User: Which surface of the target does this nanobody cover? The target is a sulfurtransferase from Brachyspira, or possibly one domain of it.

Target: MLKSLNVQEAADLIKSGNDIKLLDVRSKMEVNMTGAIEGSILIDLNDPKAENLVNGLDKSEKYLLYCATGARSEALANYMDRNGFNEIYYLIYAGHSQLAMALAK

Starting nanobody: QVQLQESGGGLVQPGGSLRLSCAASGFTFSNYAMYWVRQAPEKGLEWVSTIRAGNGKTYYKDSVKGRFTVSRDNAKNTLYLQMNSLKPEDAAQYYCARDSILTGGAGYRGQGTQVTVSS

Structure prediction before any mutation:
């Protein structure tokens, strides 16, 4: 299952306590500048090790992907869907800043 | 290192059949979606077929649907393409390709195997 979420839906999913695994699909530089949402796994698509990291994840878990604007998250989500992941959500038309703000409320 | 080796090409008459094989090594084959792509002389790469990891769902270019069948044997690390009812327009160098986050099937290909269809 692959589904896009808006900011409120993503925040609600994280708050629900449904054991969601967070993937921050930004570069290392971006994460260093702002931090990541607590518990996030960094998937930097410019890192040559990123693909191996992704394929080493438990494909039966639930994943929520976010980046700066949604584009990298959508690309990785589609890759994960093609490669046997069971349940994938991604934040679209928004990113880390909007999601972090929504979670702080 | 990712290695892909295609085989099974050859010369066939229109209406004939061929079965292509792709031996994979250097990665966990069962974790990746796989593609068949082809290139005719002086043309770009053309997507032919996809098979997903996990559920093994298959997808085909419209012009080959019903004639070509992609399959995989994860125990043998091998991808197959059964090509039936071959047409002159199918003549091309055929490549198998491993899925990639950034490049899809464009980045990780073997050397290819030639399919020639002569009237």
């Amino acid at each position: 299952m692959l589904k896009s979420l808006n900011v409120q839906e993503a925040a609600d999913l994280i708050k629900s306590g449904n054991d969601i695994k967070l993937l921050d699909v930004r570069s290392k530089m971006e994460v260093n500048m702002t931090g990541a949402i607590e518990g996030s796994i960094l998937i930097d698509l410019n890192d040559p090790k990123a693909e191996n990291l992704v394929n080493g994840l438990d494909k039966s878990e639930k994943y929520l992907l976010y980046c700066a604007t949604g584009a990298r998250s959508e690309a990785l989500a589609n890759y994960m869907d093609r490669n046997g992941f069971n349940e994938i959500y991604y934040l679209i038309y928004a990113g880390h800043s909007q999601l972090a703000m929504a979670l702080a409320k | 290192q990712v290695q892909l080796q295609e085989s099974g090409g050859g010369l066939v008459q229109p209406g004939g059949s061929l079965r292509l094989s792709c031996a994979a090594s250097g990665f966990t084959f069962s974790n990746y979606a796989m593609y068949w792509v082809r290139q005719a002389p002086e043309k770009g790469l053309e997507w032919v077929s996809t098979i997903r990891a996990g559920n093994g769902k298959t997808y085909y270019k419209d012009s080959v649907k019903g004639r070509f069948t992609v399959s995989r044997d994860n125990a043998k690390n091998t991808l197959y393409l059964q090509m039936n009812s071959l047409k002159p327009e199918d003549a091309a160098q055929y490549y198998c390709a491993r899925d990639s986050i950034l490049t899809g099937g464009a980045g990780y290909r073997g050397q290819g195997t030639q399919v020639t269809v002569s009237s």

Expert: It covers a largely helical patch, with target Leu45, Glu51, Asn55 and Lys59 along one stretch of chain and Leu76, Tyr79, Asp81, Arg82 and Asn83 along another. Every structure and outcome here is a computed prediction, with no laboratory measurement behind it. Numbering runs sequentially along each chain rather than by an antibody scheme. Each trial is compared with the baseline, the best design up to that point.

User: The first trial changes arginine 98 to lysine and aspartate 99 to tryptophan, in the binder's CDR3. What happens?

Expert: Binder Arg98 forms a salt bridge with target Glu51. Binder Asp99 forms another with target Arg82, lies against Tyr79 and hydrogen-bonds to Asn83. Together the changes are predicted to impair binding greatly, and no reliable bound arrangement emerges. Replacing a charge partner with a bulky ring is a plausible cause, though the shorter lysine may contribute.

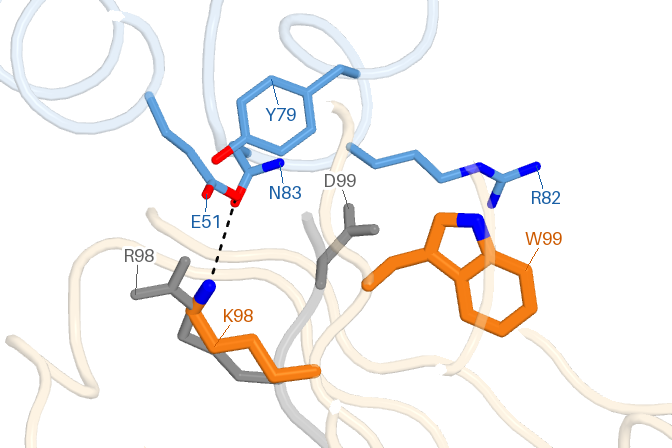
Arginine 98 to lysine and aspartate 99 to tryptophan, with old side chains gray, new ones orange, and target Glu51, Tyr79, Arg82 and Asn83 blue. Only one of the repeated predictions is pictured each time, with dashes for its possible hydrogen bonds; the description keeps to bonds found in a majority of the models.

User: What about arginine 98 to methionine with isoleucine 101 to valine?

Expert: Binder Arg98 pairs with target Glu51. Ile101, also in CDR3, nestles among target Leu45, Glu51, Leu76 and Tyr79, and its backbone hydrogen-bonds to Glu51. This pair is predicted to impair binding severely, leaving the nanobody's position uncertain. Methionine has no charge and valine fills less space, so either loss could matter.

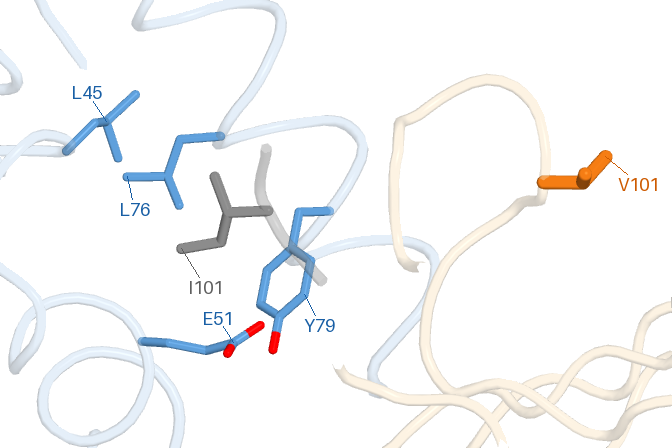
Isoleucine 101 to valine, overlaid on the earlier pose beside target Leu45, Glu51, Leu76 and Tyr79.

User: And alanine 33 to aspartate, in CDR1?

Expert: Binder Ala33 rests against target Arg82, with a backbone hydrogen bond to Asn83. The change is predicted to impair binding sharply, and no new contacts can be trusted. An acid beside an arginine sounds attractive, but this spot may be too tight and enclosed for a carboxylate.

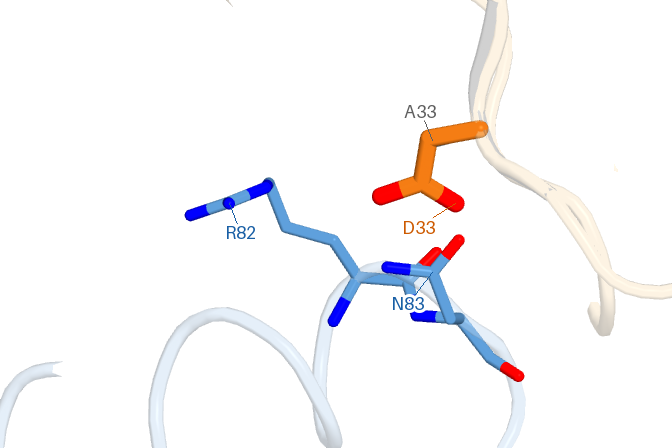
Alanine 33 to aspartate, overlaid on the earlier pose beside target Arg82 and Asn83.

User: How does tyrosine 32 to tryptophan fare with glycine 54 to leucine?

Expert: Tyr32 in CDR1 leans on target Asn55 and hydrogen-bonds to it, while Gly54 in CDR2 grazes target Gly84. The prediction is that binding is greatly impaired, without a dependable complex. Both replacements add bulk, so crowding at either site is possible.

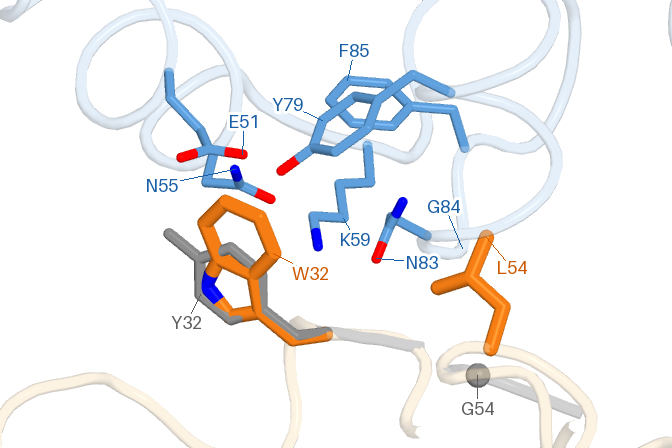
Tyrosine 32 to tryptophan and glycine 54 to leucine, overlaid on the earlier pose near target Glu51, Asn55, Asn83 and Gly84.

User: Suppose arginine 52 goes to tyrosine and isoleucine 101 to leucine?

Expert: Arg52 in CDR2 lies along target Asp81 and Arg82, making a salt bridge with Asp81. Binder Ile101 occupies the patch around target Leu76. These changes are predicted to impair binding heavily, and the nanobody finds no convincing placement. Tyrosine cannot keep the salt bridge, a likely cost, but this trial alone cannot divide the blame.

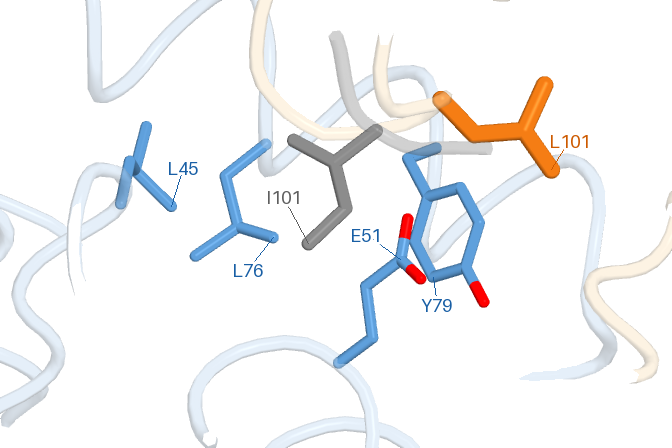
Isoleucine 101 to leucine, among target Leu45, Glu51, Leu76 and Tyr79.

User: What comes of isoleucine 101 to glutamate plus tyrosine 108 to phenylalanine?

Expert: Binder Ile101 touches target Glu51 and its hydrophobic neighbours, whereas Tyr108 in CDR3 only brushes Glu51. Binding is predicted to be strongly impaired, with no settled pose. Putting an acid among leucines and beside another acid is probably costly, although the lost hydroxyl is not tested separately.

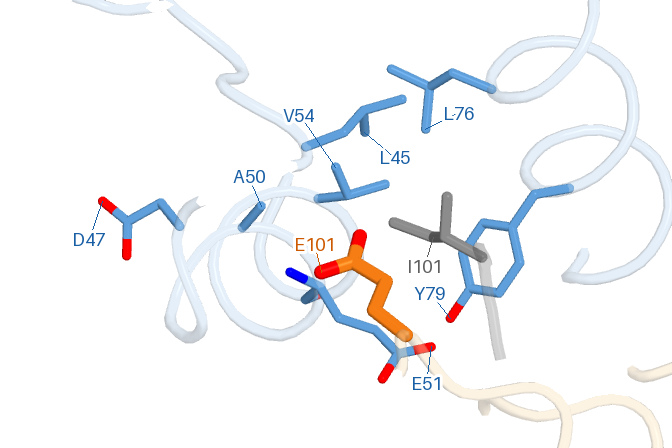
Isoleucine 101 to glutamate, overlaid on the earlier pose near target Leu45, Glu51, Leu76 and Tyr79.

User: What does alanine 33 to tyrosine do?

Expert: It replaces the binder methyl group next to target Arg82, and is predicted to impair binding, though less drastically than aspartate. The contacts are again uncertain. Both results would fit a shortage of room.

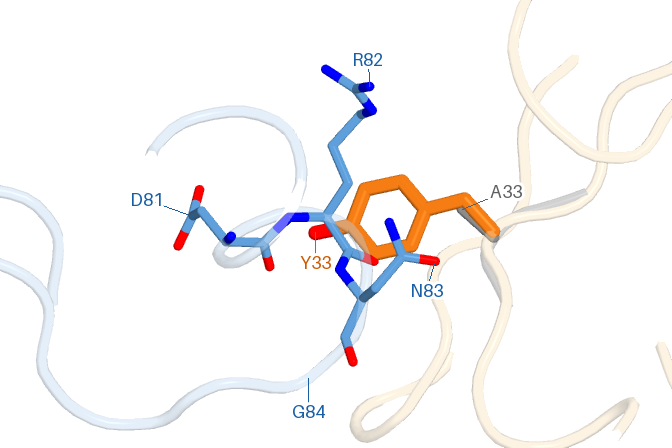
Alanine 33 to tyrosine, overlaid on the earlier pose beside target Asp81, Arg82, Asn83 and Gly84.

User: And alanine 33 to tryptophan with isoleucine 101 to arginine?

Expert: Binder Ala33 meets target Arg82 and Asn83, and binder Ile101 meets the patch around target Leu76. The combination is predicted to impair binding badly, so the starting design remains the baseline. No trustworthy structure results. Crowding at 33 and a partly buried charge at 101 are both reasonable suspects.

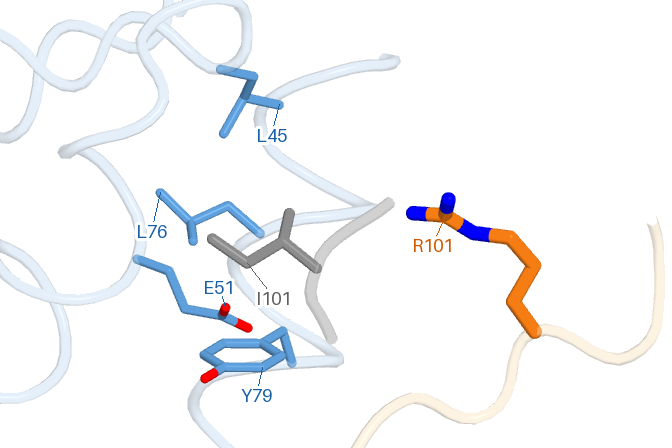
Isoleucine 101 to arginine, overlaid on the earlier pose among target Leu45, Glu51, Leu76 and Tyr79.

User: How about glycine 104 to methionine, in CDR3?

Expert: Binder Gly104 has no lasting contact with the target. Methionine is predicted to improve binding and joins the baseline. It reaches target Leu45 and Ala75. Meanwhile binder Ile101 gains contact with target Val54, and binder Arg52 stops packing against target Asp81 but keeps the salt bridge. The flexible, nonpolar side chain probably helps by covering more hydrophobic surface.

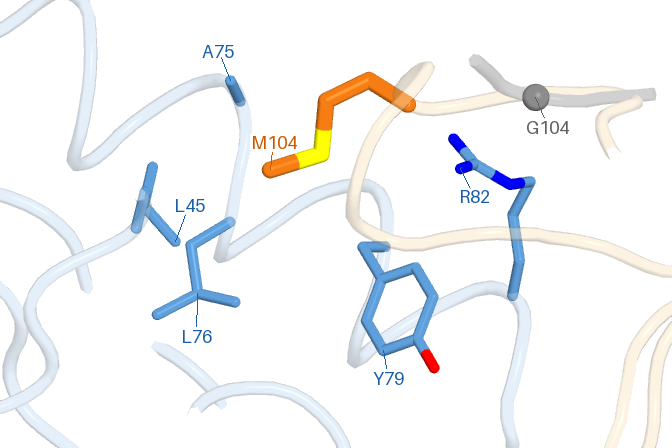
Glycine 104 to methionine, with the old binder overlaid on the new pose near target Leu45, Ala75, Leu76 and Tyr79.

User: What happens with leucine 102 to arginine, in the same loop?

Expert: Binder Leu102 makes no consistent target contact. The change is predicted to impair binding and is dropped. Arginine does add a hydrogen bond to the backbone of target Asn46, so the contacts do not explain the loss.

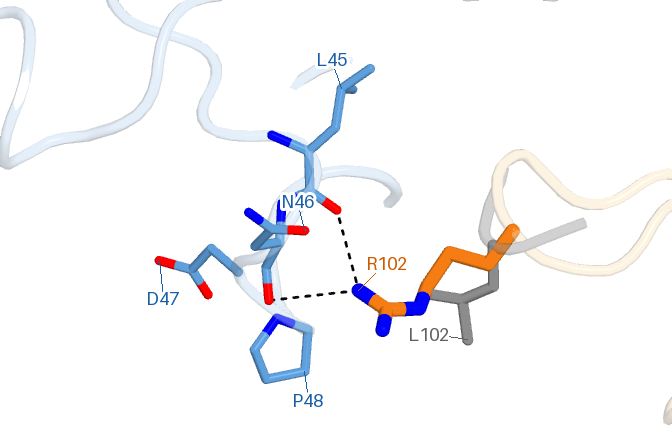
Leucine 102 to arginine, beside target Leu45, Asn46, Asp47 and Pro48.

User: And tyrosine 32 to leucine with glycine 105 to leucine?

Expert: Binder Tyr32 touches and hydrogen-bonds to target Asn55, while Gly105 in CDR3 skims target Arg82. A large impairment of binding is predicted, with the docking left unresolved. Leucine may be a poor substitute for the aromatic ring, or CDR3 may need glycine's compactness and flexibility at 105.

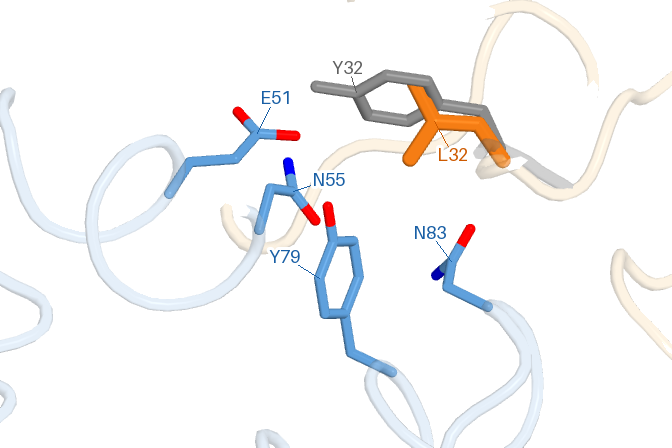
Tyrosine 32 to leucine, near target Glu51, Asn55, Tyr79 and Asn83.

User: What about arginine 52 to tyrosine with methionine 104 to phenylalanine?

Expert: Binder Arg52 pairs with target Asp81 and rests on Arg82, while binder Met104 covers target Leu45 and Ala75. The pair is predicted to impair binding severely and yields no credible pose. Losing the salt bridge may be responsible, and a rigid ring may also fit less well than methionine.

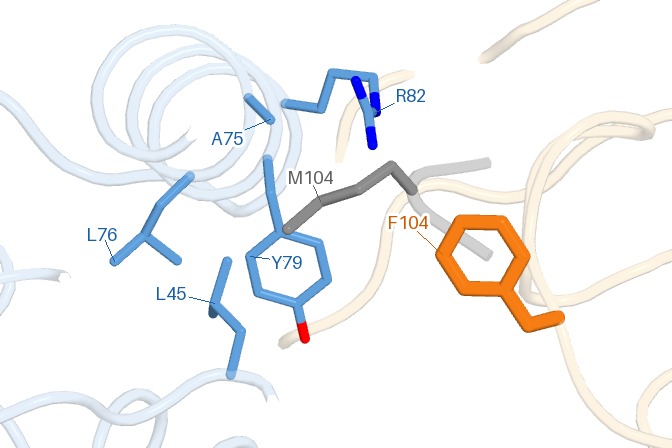
Methionine 104 to phenylalanine, overlaid on the earlier pose near target Leu45, Ala75, Leu76 and Tyr79.

User: How does arginine 52 to lysine fare with alanine 106 to proline?

Expert: Binder Arg52 has those same contacts with target Asp81 and Arg82, and Ala106 in CDR3 has no regular target partner. This trial is predicted to improve binding, and both changes enter the baseline. Lys52 preserves the salt bridge and the packing, while Pro106 gains no stable contact. Lysine may fit more neatly, or proline may stiffen the loop, but the contacts cannot say which.

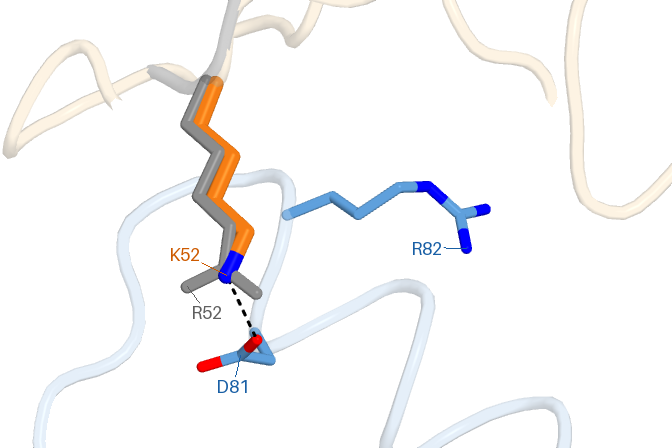
Arginine 52 to lysine, beside target Asp81 and Arg82.

User: Suppose lysine 52 goes to tyrosine and methionine 104 to glutamine?

Expert: Binder Lys52 pairs with target Asp81 and touches Arg82, and binder Met104 now lies against target Leu45, Ala75 and Leu76. These changes are predicted to impair binding greatly, with no clear bound position. Every variant with Tyr52 fares this way, suggesting that the positive charge matters, though each carries another change. Here, polar glutamine may also suit the hydrophobic patch poorly.

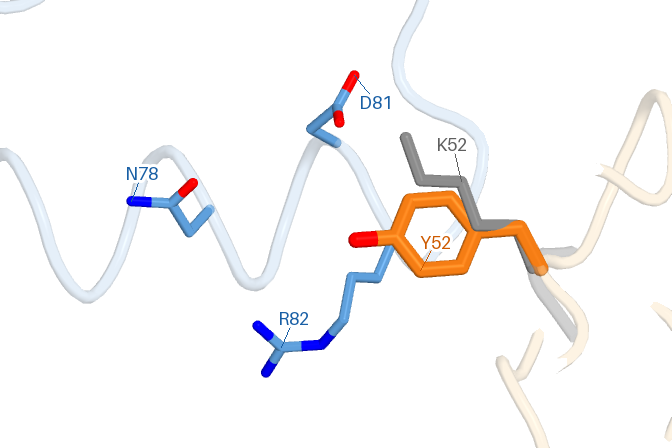
Lysine 52 to tyrosine, overlaid on the earlier pose beside target Asn78, Asp81 and Arg82.

User: What comes of asparagine 31 to serine with leucine 102 to arginine?

Expert: Asn31 in CDR1 hydrogen-bonds through its backbone to target Lys59, and binder Leu102 now just grazes target Leu45. Together the changes are predicted to improve binding, so both are kept. Ser31 retains the backbone bond, and Arg102 lightly touches target Asn46, which hardly explains the gain. Since Arg102 alone is unfavorable in an earlier baseline, either serine or the intervening changes may make the difference.

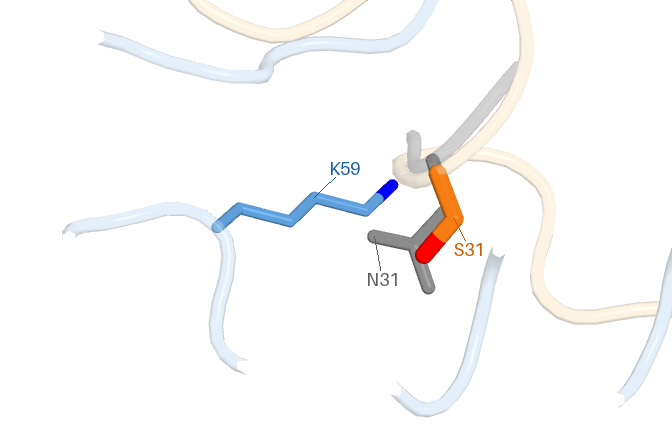
Asparagine 31 to serine, beside target Lys59.

User: And isoleucine 101 to leucine by itself?

Expert: Binder Ile101 contacts target Leu45, Glu51, Val54, Leu76 and Tyr79. The change is predicted to leave binding about the same, and the baseline keeps isoleucine. Leucine trades target Val54 for Ala50 and holds the backbone bond to Glu51, so either shape appears to fit. That points toward Tyr52 as the trouble in their earlier pairing, although the baseline differs.

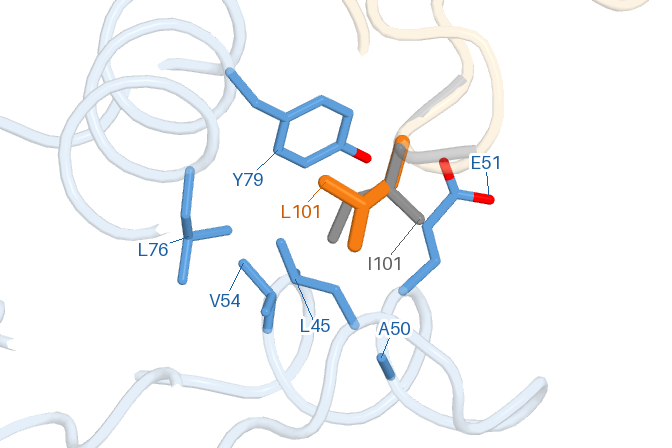
Isoleucine 101 to leucine, among target Leu45, Ala50, Glu51, Val54, Leu76 and Tyr79.

User: Which design is best overall?

Expert: The one carrying asparagine 31 to serine, arginine 52 to lysine, leucine 102 to arginine, glycine 104 to methionine and alanine 106 to proline. It is predicted to bind far better than the start, with moderate confidence in the modelled interface.

Final nanobody: QVQLQESGGGLVQPGGSLRLSCAASGFTFSSYAMYWVRQAPEKGLEWVSTIKAGNGKTYYKDSVKGRFTVSRDNAKNTLYLQMNSLKPEDAAQYYCARDSIRTMGPGYRGQGTQVTVSS

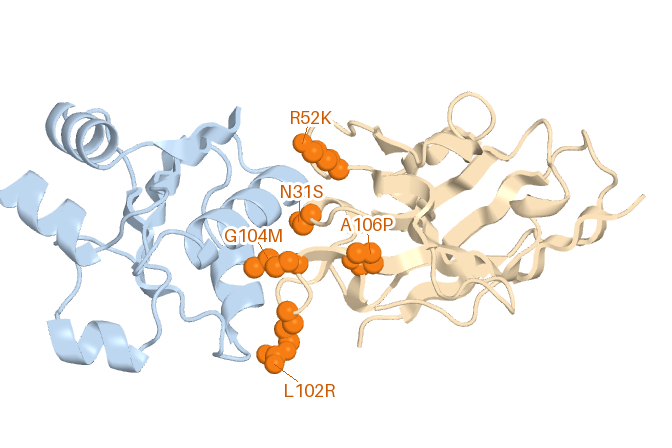
The whole final complex, with the target pale blue, the binder pale orange and side chains that differ from the start as orange spheres.

User: What does this target want from a binder?

Expert: The predictions favor nonpolar coverage of target Leu45, Ala75, Leu76 and Tyr79, supplied by isoleucine or leucine at binder position 101 and methionine at 104. Around that patch they favor complementary charges: binder Arg98 for target Glu51, binder Asp99 for target Arg82, and lysine or arginine at binder 52 for target Asp81.

They also favor keeping binder Ala33 small and Tyr32 against target Asn55. Binder Tyr35 and the backbone of Ala53 hydrogen-bond to target Arg82, though neither is varied. Binder Ser31, Arg102 and Pro106 are supported only as parts of paired changes.

The clearest things to avoid are aspartate or a large ring at binder 33. Less certainly, because those changes come in pairs, the predictions disfavor removing the salt bridges, putting a charge at 101, replacing Met104 with phenylalanine or glutamine, and adding bulk at Gly54 or Gly105.